# Exploring mutations in a minibinder for TlpA

The target is the thiol:disulfide interchange protein TlpA from Hyphomicrobiales.

Target sequence: MKISAAFSRRLATLMMATAGAGFLYAGGPSGKEARAADCAGAARVAEAVKDLAKGEVAAMNISKAPEKLPDYAFNDPDGKQVSLAAFRGKTVLLNVWATWCVPCRAEMPELDKLQGEFGSDKFQVVVVNIDTSRPERPKKFFEETGVKALTLYADPKANIFYELKQSGKALGLPVTMLLDPEGCQIGLMNGPAAWHSADAKALVTKAVEAAGR

Starting binder sequence: SVEELLKELMEIIEDGDEYIEKEGEGEEADKLASLFARAFVSIILGVSEKSIKLMDKIIKILEKKKSPMAKEVLKKAKEQRKKVVEEYEKIKNQ

Modelled complex:
């Protein structure tokens, strides 16, 4: 896959520069104690991994009080609707991306390698494409770059992105979230990462091990 | 609404990215790509005078292009600028 270096640099720089800004008001009805009790396992996982959000994954914010995400809906490669509920039982690295997002394209081979090495009944990288008007482009990108381990999920209305923006979680693209087996948010990252780095692997390994207790 | 602005701008960016890929050349293509990304982020962070200025720069570049693809993107960008201004005026008057 050829990526325009000039387009890559401009988009990547801008997306990364804004990563830390918009999280100040996320306190709404999700603060009920019954919701917090649903994520006790995630709190244990978050504590276990808090010092591993470093180096290449330092931009991941580890939740101090994990909460269960909505069951965001999107399509599998055959166009069948699925949701986050389909991945219960697995630690999930959820990634939202678009083909026009240069840092998204840049990190996708790293996500593919991570899935190829760590994918199992206990862990899955879930990438959700949000291209709205050219749905053939993400498939072409996977073919051209040799992405083989990842499943291409899609939300052609981009609803998952707007829900994440509305809740203060998405500040741009890419946005990546680490979820425990019950769908509780362990971590949130705005911007790209080297997902096959030693730092990323250590984070994922520990998250999966801690969730297995 | 800001959500509607972002949805429409995303479609414009997709069309602009296609134009850049097929016909874009040199420094001006790089500049156009950067301006689209900056406009998108500016609206996410809050519609402002900066958002309007970024749209103006996009329009200025596209107005110089003769391509049918560039003309289609230009038409959409002009419509989007008007909506960005309308949204900014609502915010300023609150």
């Amino acid at each position: 896959m050829k990526i325009s270096a000039a387009f890559s640099r401009r988009l990547a720089t801008l997306m990364m520069a804004t990563a830390g800004a918009g999280f100040l008001y996320a306190g709404g009805p999700s603060g009920k104690e019954a919701r917090a009790a649903d994520c006790a396992g995630a709190a244990r996982v978050a504590e276990a991994v808090k010092d591993l959000a470093k180096g290449e994954v330092a931009a991941m914010n580890i939740s101090k009080a994990p909460e269960k995400l909505p069951d965001y809906a999107f399509n599998d490669p055959d166009g069948k609707q699925v949701s986050l509920a389909a991945f219960r039982g697995k630690t999930v690295l959820l990634n939202v991306w678009a083909t026009w997002c240069v840092p998204c394209r840049a990190e996708m081979p790293e996500l593919d390698k991570l899935q190829g090495e760590f994918g199992s009944d206990k862990f899955q990288v879930v990438v959700v494409n949000i291209d709205t008007s050219r749905p053939e482009r993400p498939k072409k990108f996977f073919e051209e770059t040799g992405v083989k381990a990842l499943t291409l999920y899609a939300d052609p209305k981009a609803n998952i992105f707007y829900e994440l923006k509305q809740s203060g979680k998405a500040l741009g693209l890419p946005v990546t979230m680490l979820l425990d087996p019950e769908g509780c948010q362990i971590g949130l990252m705005n911007g790209p990462a080297a997902w096959h780095s030693a730092d990323a692997k250590a984070l994922v390994t520990k998250a999966v091990e801690a969730a297995g207790r | 609404s800001v959500e509607e602005l972002l949805k429409e701008l995303m479609e414009i960016i997709e069309d602009g990215d296609e134009y850049i890929e097929k016909e874009g050349e040199g420094e001006e293509a790089d500049k156009l790509a950067s301006l689209f990304a900056r406009a998108f982020v500016s609206i996410i962070l809050g519609v402002s005078e900066k958002s309007i200025k970024l749209m103006d720069k996009i329009i200025k570049i596209l107005e110089k292009k003769k391509s049918p693809m560039a003309k289609e993107v230009l038409k959409k960008a002009k419509e989007q600028r008007k909506k960005v201004v309308e949204e900014y005026e609502k915010i300023k008057n609150q």

Every structure and outcome here is a model's prediction, untested by experiment.

## 1. Should we expect p.Ile13Ser to leave binding intact, or change it?

Expect a large change for the worse. In the starting design, our parent, Ile13 on helix 1 rests against the target's Trp100. With serine, the model finds no convincing way to dock the binder. A polar hydroxyl probably makes a poor neighbour for this aromatic ring, and the parent stays.

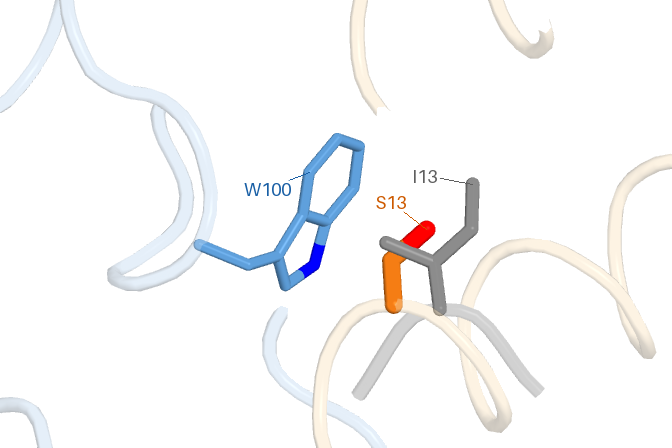
The site of p.Ile13Ser, with the old side chain gray, the new one orange and the target's Trp100 blue. The close-ups each come from a single predicted structure, whose polar contacts are dashed; the text follows the consensus of the predictions, so the two can differ.

## 2. What is the binding outcome of p.Ala37His?

Predicted binding improves. Ala37, on the binder's helix 2, has no consistent partner, whereas histidine reaches the target's Cys101 and Pro103. The ring plausibly covers unused surface, outweighing a lost salt bridge between binder Glu18 and target Arg137. This candidate becomes the parent.

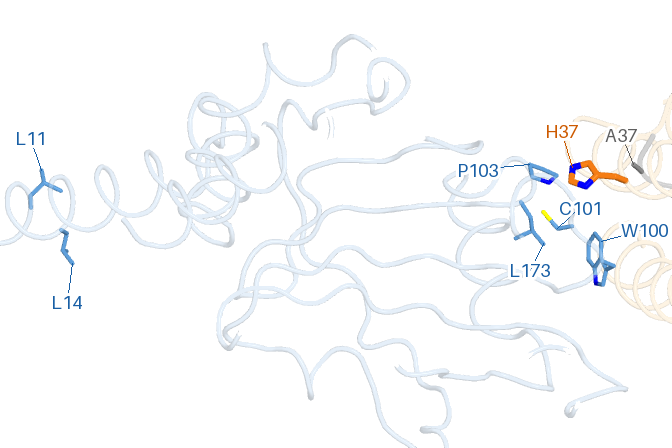
A close-up of p.Ala37His with target residues including Trp100, Cys101, Pro103 and Leu173.

## 3. How would p.Met10Asn and p.Asp17Glu change engagement with the target?

They greatly weaken modelled engagement and are dropped. On helix 1, Met10 lies against the target's Trp100 and Ala158. Asparagine loses Ala158 but still touches Trp100, hydrogen bonding to it and to target Thr132. Binder residue 17 switches its salt bridge from target Arg137 to Arg105. The new hydrogen bonds may be poor compensation for nonpolar packing, though neither mutation is tested alone.

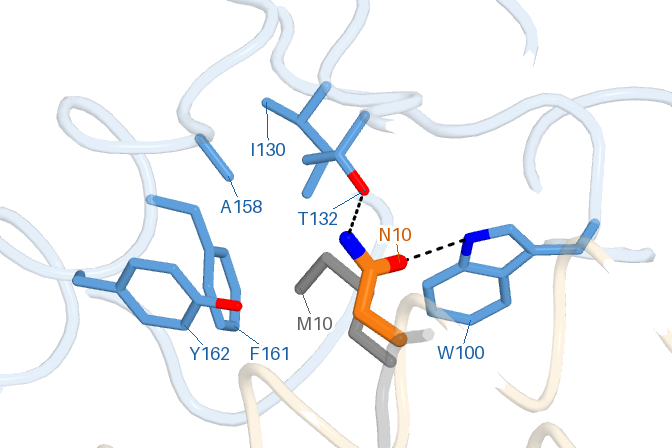
The p.Met10Asn mutation among target residues including Trp100, Thr132 and Ala158.

## 4. Would ordering p.Glu14Met with p.Asp17Tyr give us a better binder?

No, the prediction is a worse one, so we keep the parent. The binder's Glu14 hydrogen bonds to the side chains and backbone of target Thr132 and Ser133, while methionine only leans on that loop. Binder Tyr17 stays against target Trp100 but cannot form aspartate's salt bridge, and binder Met10 slips off Trp100. Any of these losses could contribute.

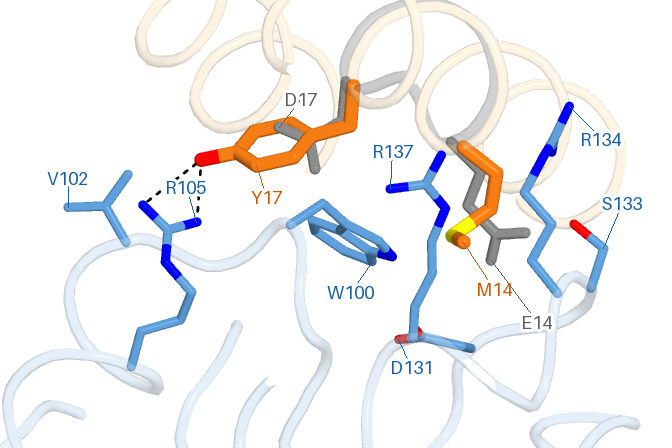
Both p.Glu14Met and p.Asp17Tyr, with target residues including Trp100, Asp131, Ser133 and Arg137.

## 5. Do p.Lys7Glu and p.Ile44Met affect how the binder binds?

They seem to: predicted binding weakens, and neither is kept. Residue 7, on helix 1, retains its packing and the hydrogen bond from its backbone to target Tyr162. On helix 2, Met44 preserves isoleucine's contacts with target Phe161 and Leu171 and adds Lys165. These contacts do not explain the decline.

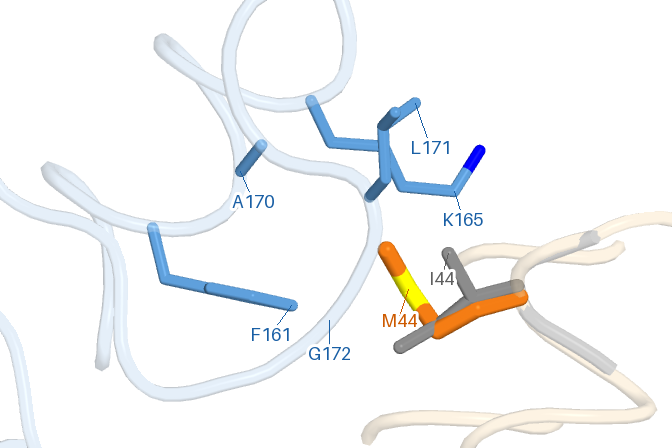
The p.Ile44Met site by target Phe161, Lys165 and Leu171, with the old binder overlaid on the new pose.

## 6. Should we expect p.Glu11Lys and p.Ile44Met to preserve binding, or change it?

Expect binding to stay about the same, leaving the parent in place. Residue 11 on helix 1 only grazes target Thr132, whichever charge it carries. Met44 adds target Lys165 and Gly172 to its contacts without evident benefit. That casts suspicion on p.Lys7Glu in the previous candidate, without isolating it.

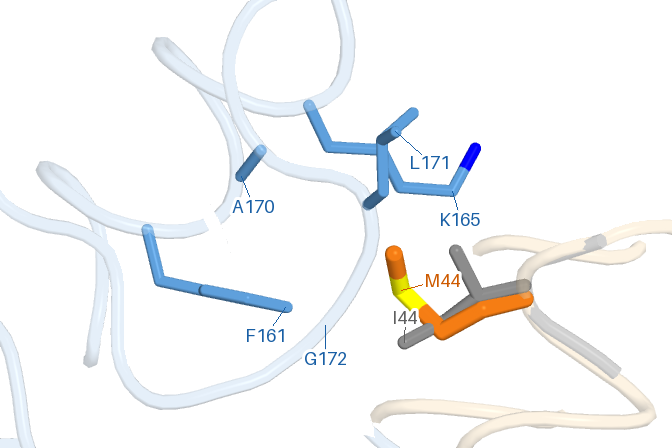
The p.Ile44Met site by target Phe161, Lys165, Leu171 and Gly172, with the old binder superimposed on the new pose.

## 7. What does p.Glu14Asp mean for binding?

Predicted binding is severely impaired, and the mutation is discarded. No reliable bound arrangement emerges. Aspartate keeps the charge but is one methylene shorter, so it probably cannot reach the target's Thr132 and Ser133 as glutamate does. Hydrogen bonds depend on distance and angle, which can make even a conservative swap costly.

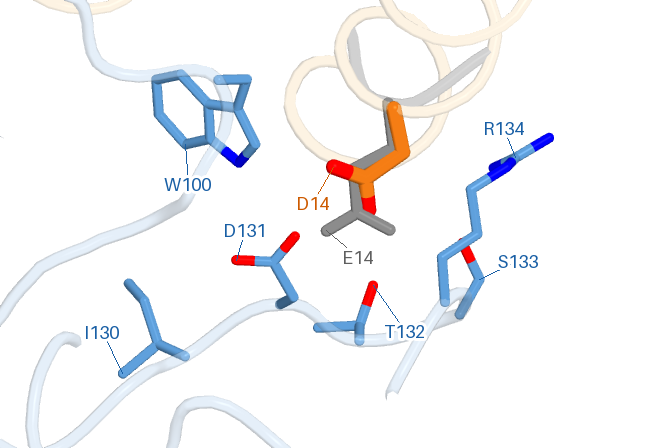
The p.Glu14Asp variant placed on the parent's pose, near target Trp100, Thr132 and Ser133.

## 8. How would p.Glu18Asn alter engagement with TlpA?

It leaves computed engagement essentially unchanged. Glu18, on helix 1, lies along the target's Arg134 and forms a salt bridge with it. Asparagine keeps the contact without the charge, suggesting that this ion pair adds little. The parent stands.

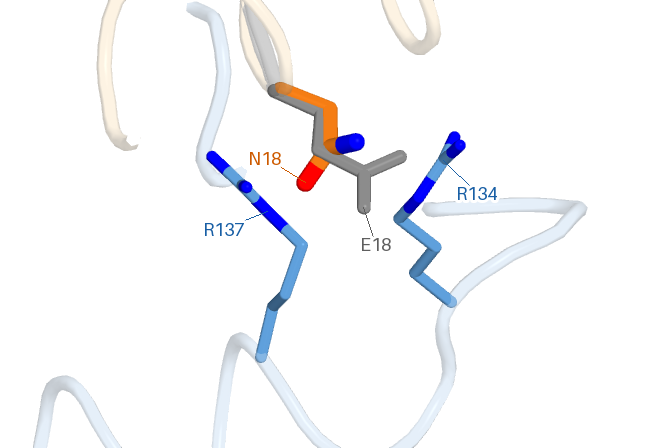
The p.Glu18Asn site beside target Arg134 and Arg137, with the old binder aligned to the new pose.

## 9. Would p.Glu3Lys with p.Asp15Ser make a better binder?

No, this pair on helix 1 is predicted to bind worse and is set aside. Lys3 settles against target Tyr162, which glutamate only brushes, while binder Lys7 loses its packing there. Ser15 gives up aspartate's salt bridge to target Arg134 and finds no lasting replacement. Removing acids near positive target residues may hurt, but the two effects cannot be separated.

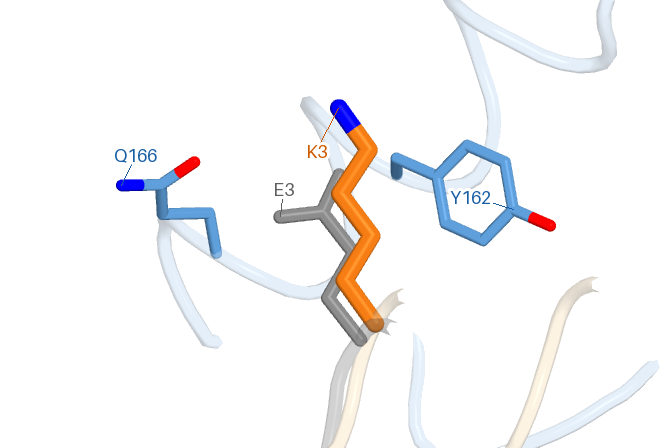
A view of p.Glu3Lys with the target's Tyr162 and Gln166.

## 10. Does p.Glu18His affect binding?

It doesn't appear to in the model, so the parent remains. Like asparagine, histidine stays against the target's Arg134 while giving up the salt bridge. Exposed ion pairs compete with water, which may explain why this one seems dispensable.

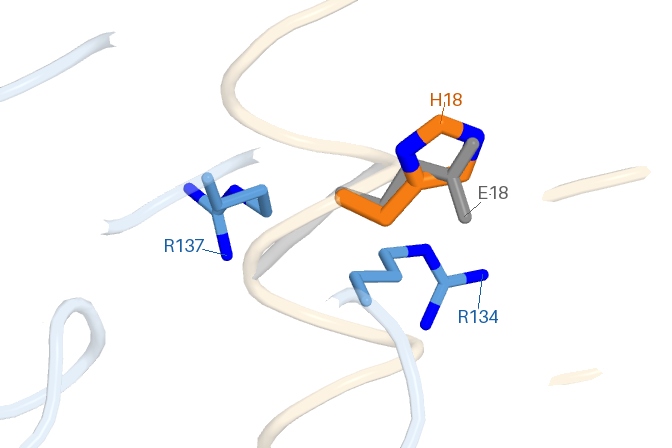
A view of p.Glu18His with the target's Arg134 and Arg137.

## 11. Should we expect p.Leu6Gln and p.Glu21Gln to leave binding as it is, or change it?

Expect a change for the worse. Near one end of helix 1, Leu6 nestles against target Tyr162 and Lys165. Near the other, Glu21 forms salt bridges with target Arg137 and Lys140. Both glutamines make only glancing contact, and binder Ile44 loses target Leu171. Lost packing, lost charge or both could be responsible, and neither mutation goes forward.

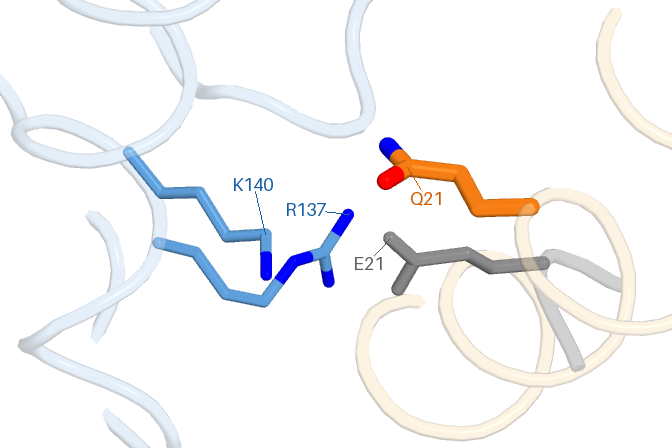
The p.Glu21Gln mutation alongside target Arg137 and Lys140.

## 12. What is the binding outcome of p.Glu3Asp with p.Val41Asn?

Binding is predicted to improve, making this the new parent. Glu3 hardly reaches target Tyr162, but Asp3 forms a salt bridge with target Lys165 and a hydrogen bond with Gln166. On helix 2, Val41 skims target Leu171 and Gly172, whereas Asn41 hydrogen bonds to the backbone of target Leu173. Binder Ile44 also picks up Gly172. Each mutation gives a marginal residue a specific polar partner, so either could drive the gain.

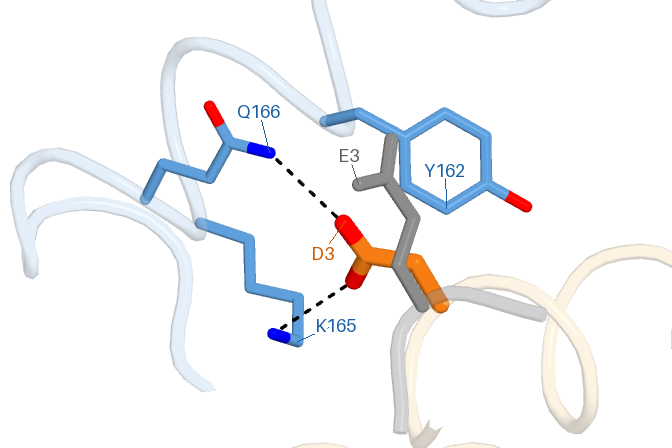
The p.Glu3Asp site with target Tyr162, Lys165 and Gln166.

## 13. How would p.Ile13Ala and p.Ile44Val change engagement?

They strengthen predicted engagement, and both pass into the parent. Ala13 still touches target Trp100, and Val44 retains target Phe161, Lys165, Leu171 and Gly172. Binder Phe40 now reaches target Leu173, although binder Asp3 loses its hydrogen bond to target Gln166. Smaller side chains may let the helices seat more snugly. Whichever mutation helps, tolerance of alanine suggests that serine's problem at position 13 is polarity more than size.

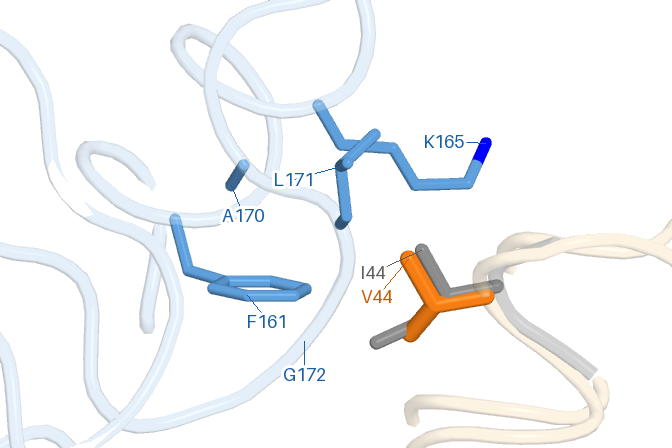
A close-up of p.Ile44Val with target Phe161, Lys165, Ala170, Leu171 and Gly172.

## 14. Would ordering p.Glu11Met with p.Ala13Lys improve on our binder?

No, the model predicts a far worse binder, and we retain the parent. Met11 stays peripheral, brushing target Thr132 and Ser133. Lys13 touches target Trp100 and hydrogen bonds to its backbone, but binder Asp17 loses a salt bridge to target Arg105. The long, charged lysine, being more central, is the likelier cause.

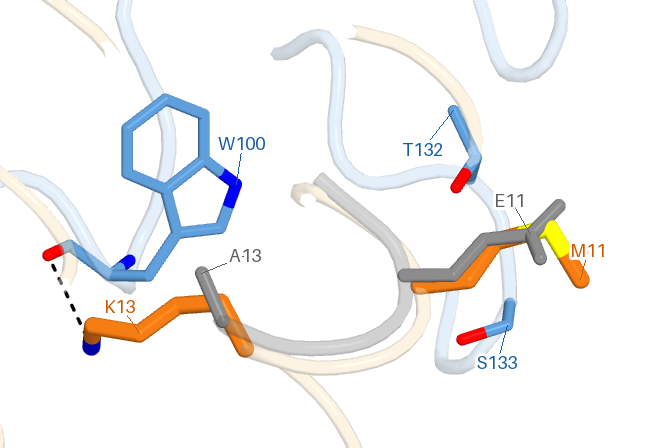
Both p.Ala13Lys and p.Glu11Met, with target Trp100, Thr132 and Ser133.

## 15. Does p.Ala13Lys alone affect binding?

It seems to: computed binding weakens sharply, so lysine is enough to do the damage and alanine stays. The hydrogen bond to target Trp100 reappears, and binder Asp17 again loses target Arg105. Binder His37 also loses a hydrogen bond to the backbone of target Leu173. Accommodating a bulky charge here probably costs more than the new bond returns.

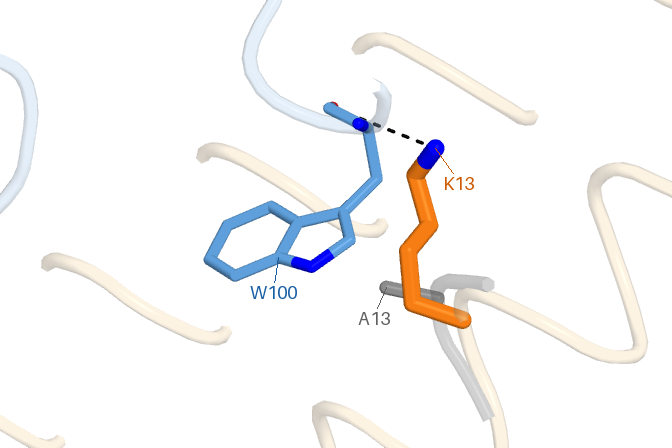
The p.Ala13Lys mutation next to the target's Trp100.

## 16. Should we expect p.Asp17Arg and p.Phe40Tyr to leave binding intact, or change it?

Expect it to remain roughly intact, and the parent is kept. Arg17 still lies against target Trp100, but puts positive charge near target Arg105 and Arg137, where aspartate forms salt bridges. Binder Glu21 shifts from target Lys140 to Arg105, perhaps compensating. On helix 2, Tyr40 preserves phenylalanine's contacts with target Trp100, Phe161 and Leu173.

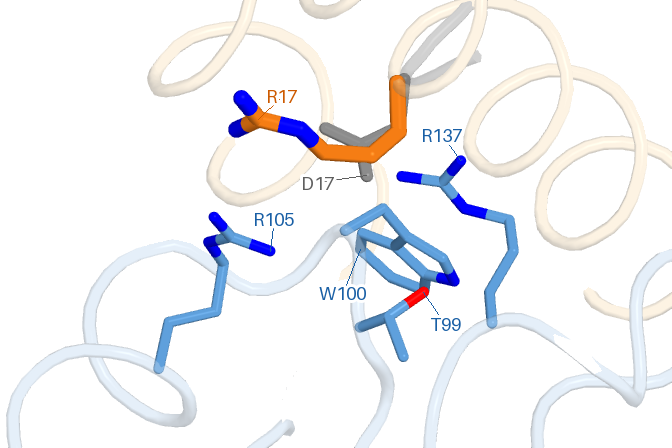
The p.Asp17Arg site among target Thr99, Trp100, Arg105 and Arg137.

## What does TlpA want from a binder?

The best design is candidate 13, which carries p.Glu3Asp, p.Ile13Ala, p.Ala37His, p.Val41Asn and p.Ile44Val. It is predicted to bind far better than the start.

Final binder sequence: SVDELLKELMEIAEDGDEYIEKEGEGEEADKLASLFHRAFNSIVLGVSEKSIKLMDKIIKILEKKKSPMAKEVLKKAKEQRKKVVEEYEKIKNQ

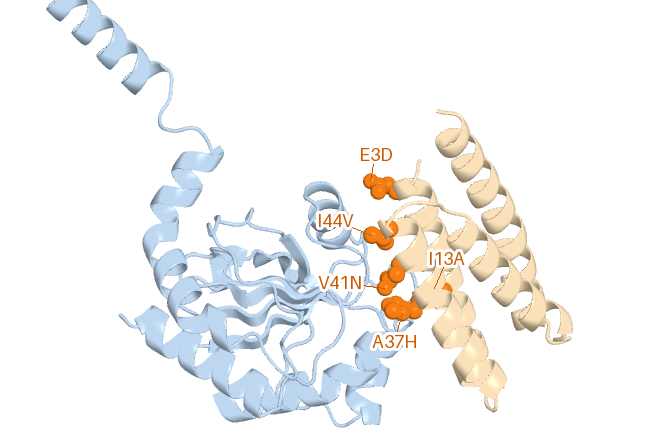
The final complex, with the target pale blue, the binder pale orange and side chains that differ from the start as orange spheres.

The predictions favor a nonpolar centre around the target's Trp100 and Phe161, supplied by binder Met10, Ala13, an aromatic residue at 40 and Val44, with Leu6 alongside. Position 13 appears to need a nonpolar side chain, which can be small: avoid serine and lysine. Longer methionine at 44 shows no advantage.

Around that centre, they favor polar side chains of suitable reach. Keep binder Glu14 for its hydrogen bonds to target Thr132 and Ser133, and avoid shortening it. Binder His37 covers target Cys101 and Pro103 and, like binder Asn41, hydrogen bonds to the backbone of target Leu173. Of the retained mutations, only p.Ala37His has its benefit isolated.

At the edges, the predictions lean toward acids facing the target's positive residues: binder Asp3 with Lys165, Asp15 with Arg134, and Glu21 with Arg137 and Lys140. That evidence comes from paired mutations, and salt bridges do not all seem to matter equally. Binder position 18 gives up its charge at little predicted cost, as does 17 when arginine arrives together with Tyr40.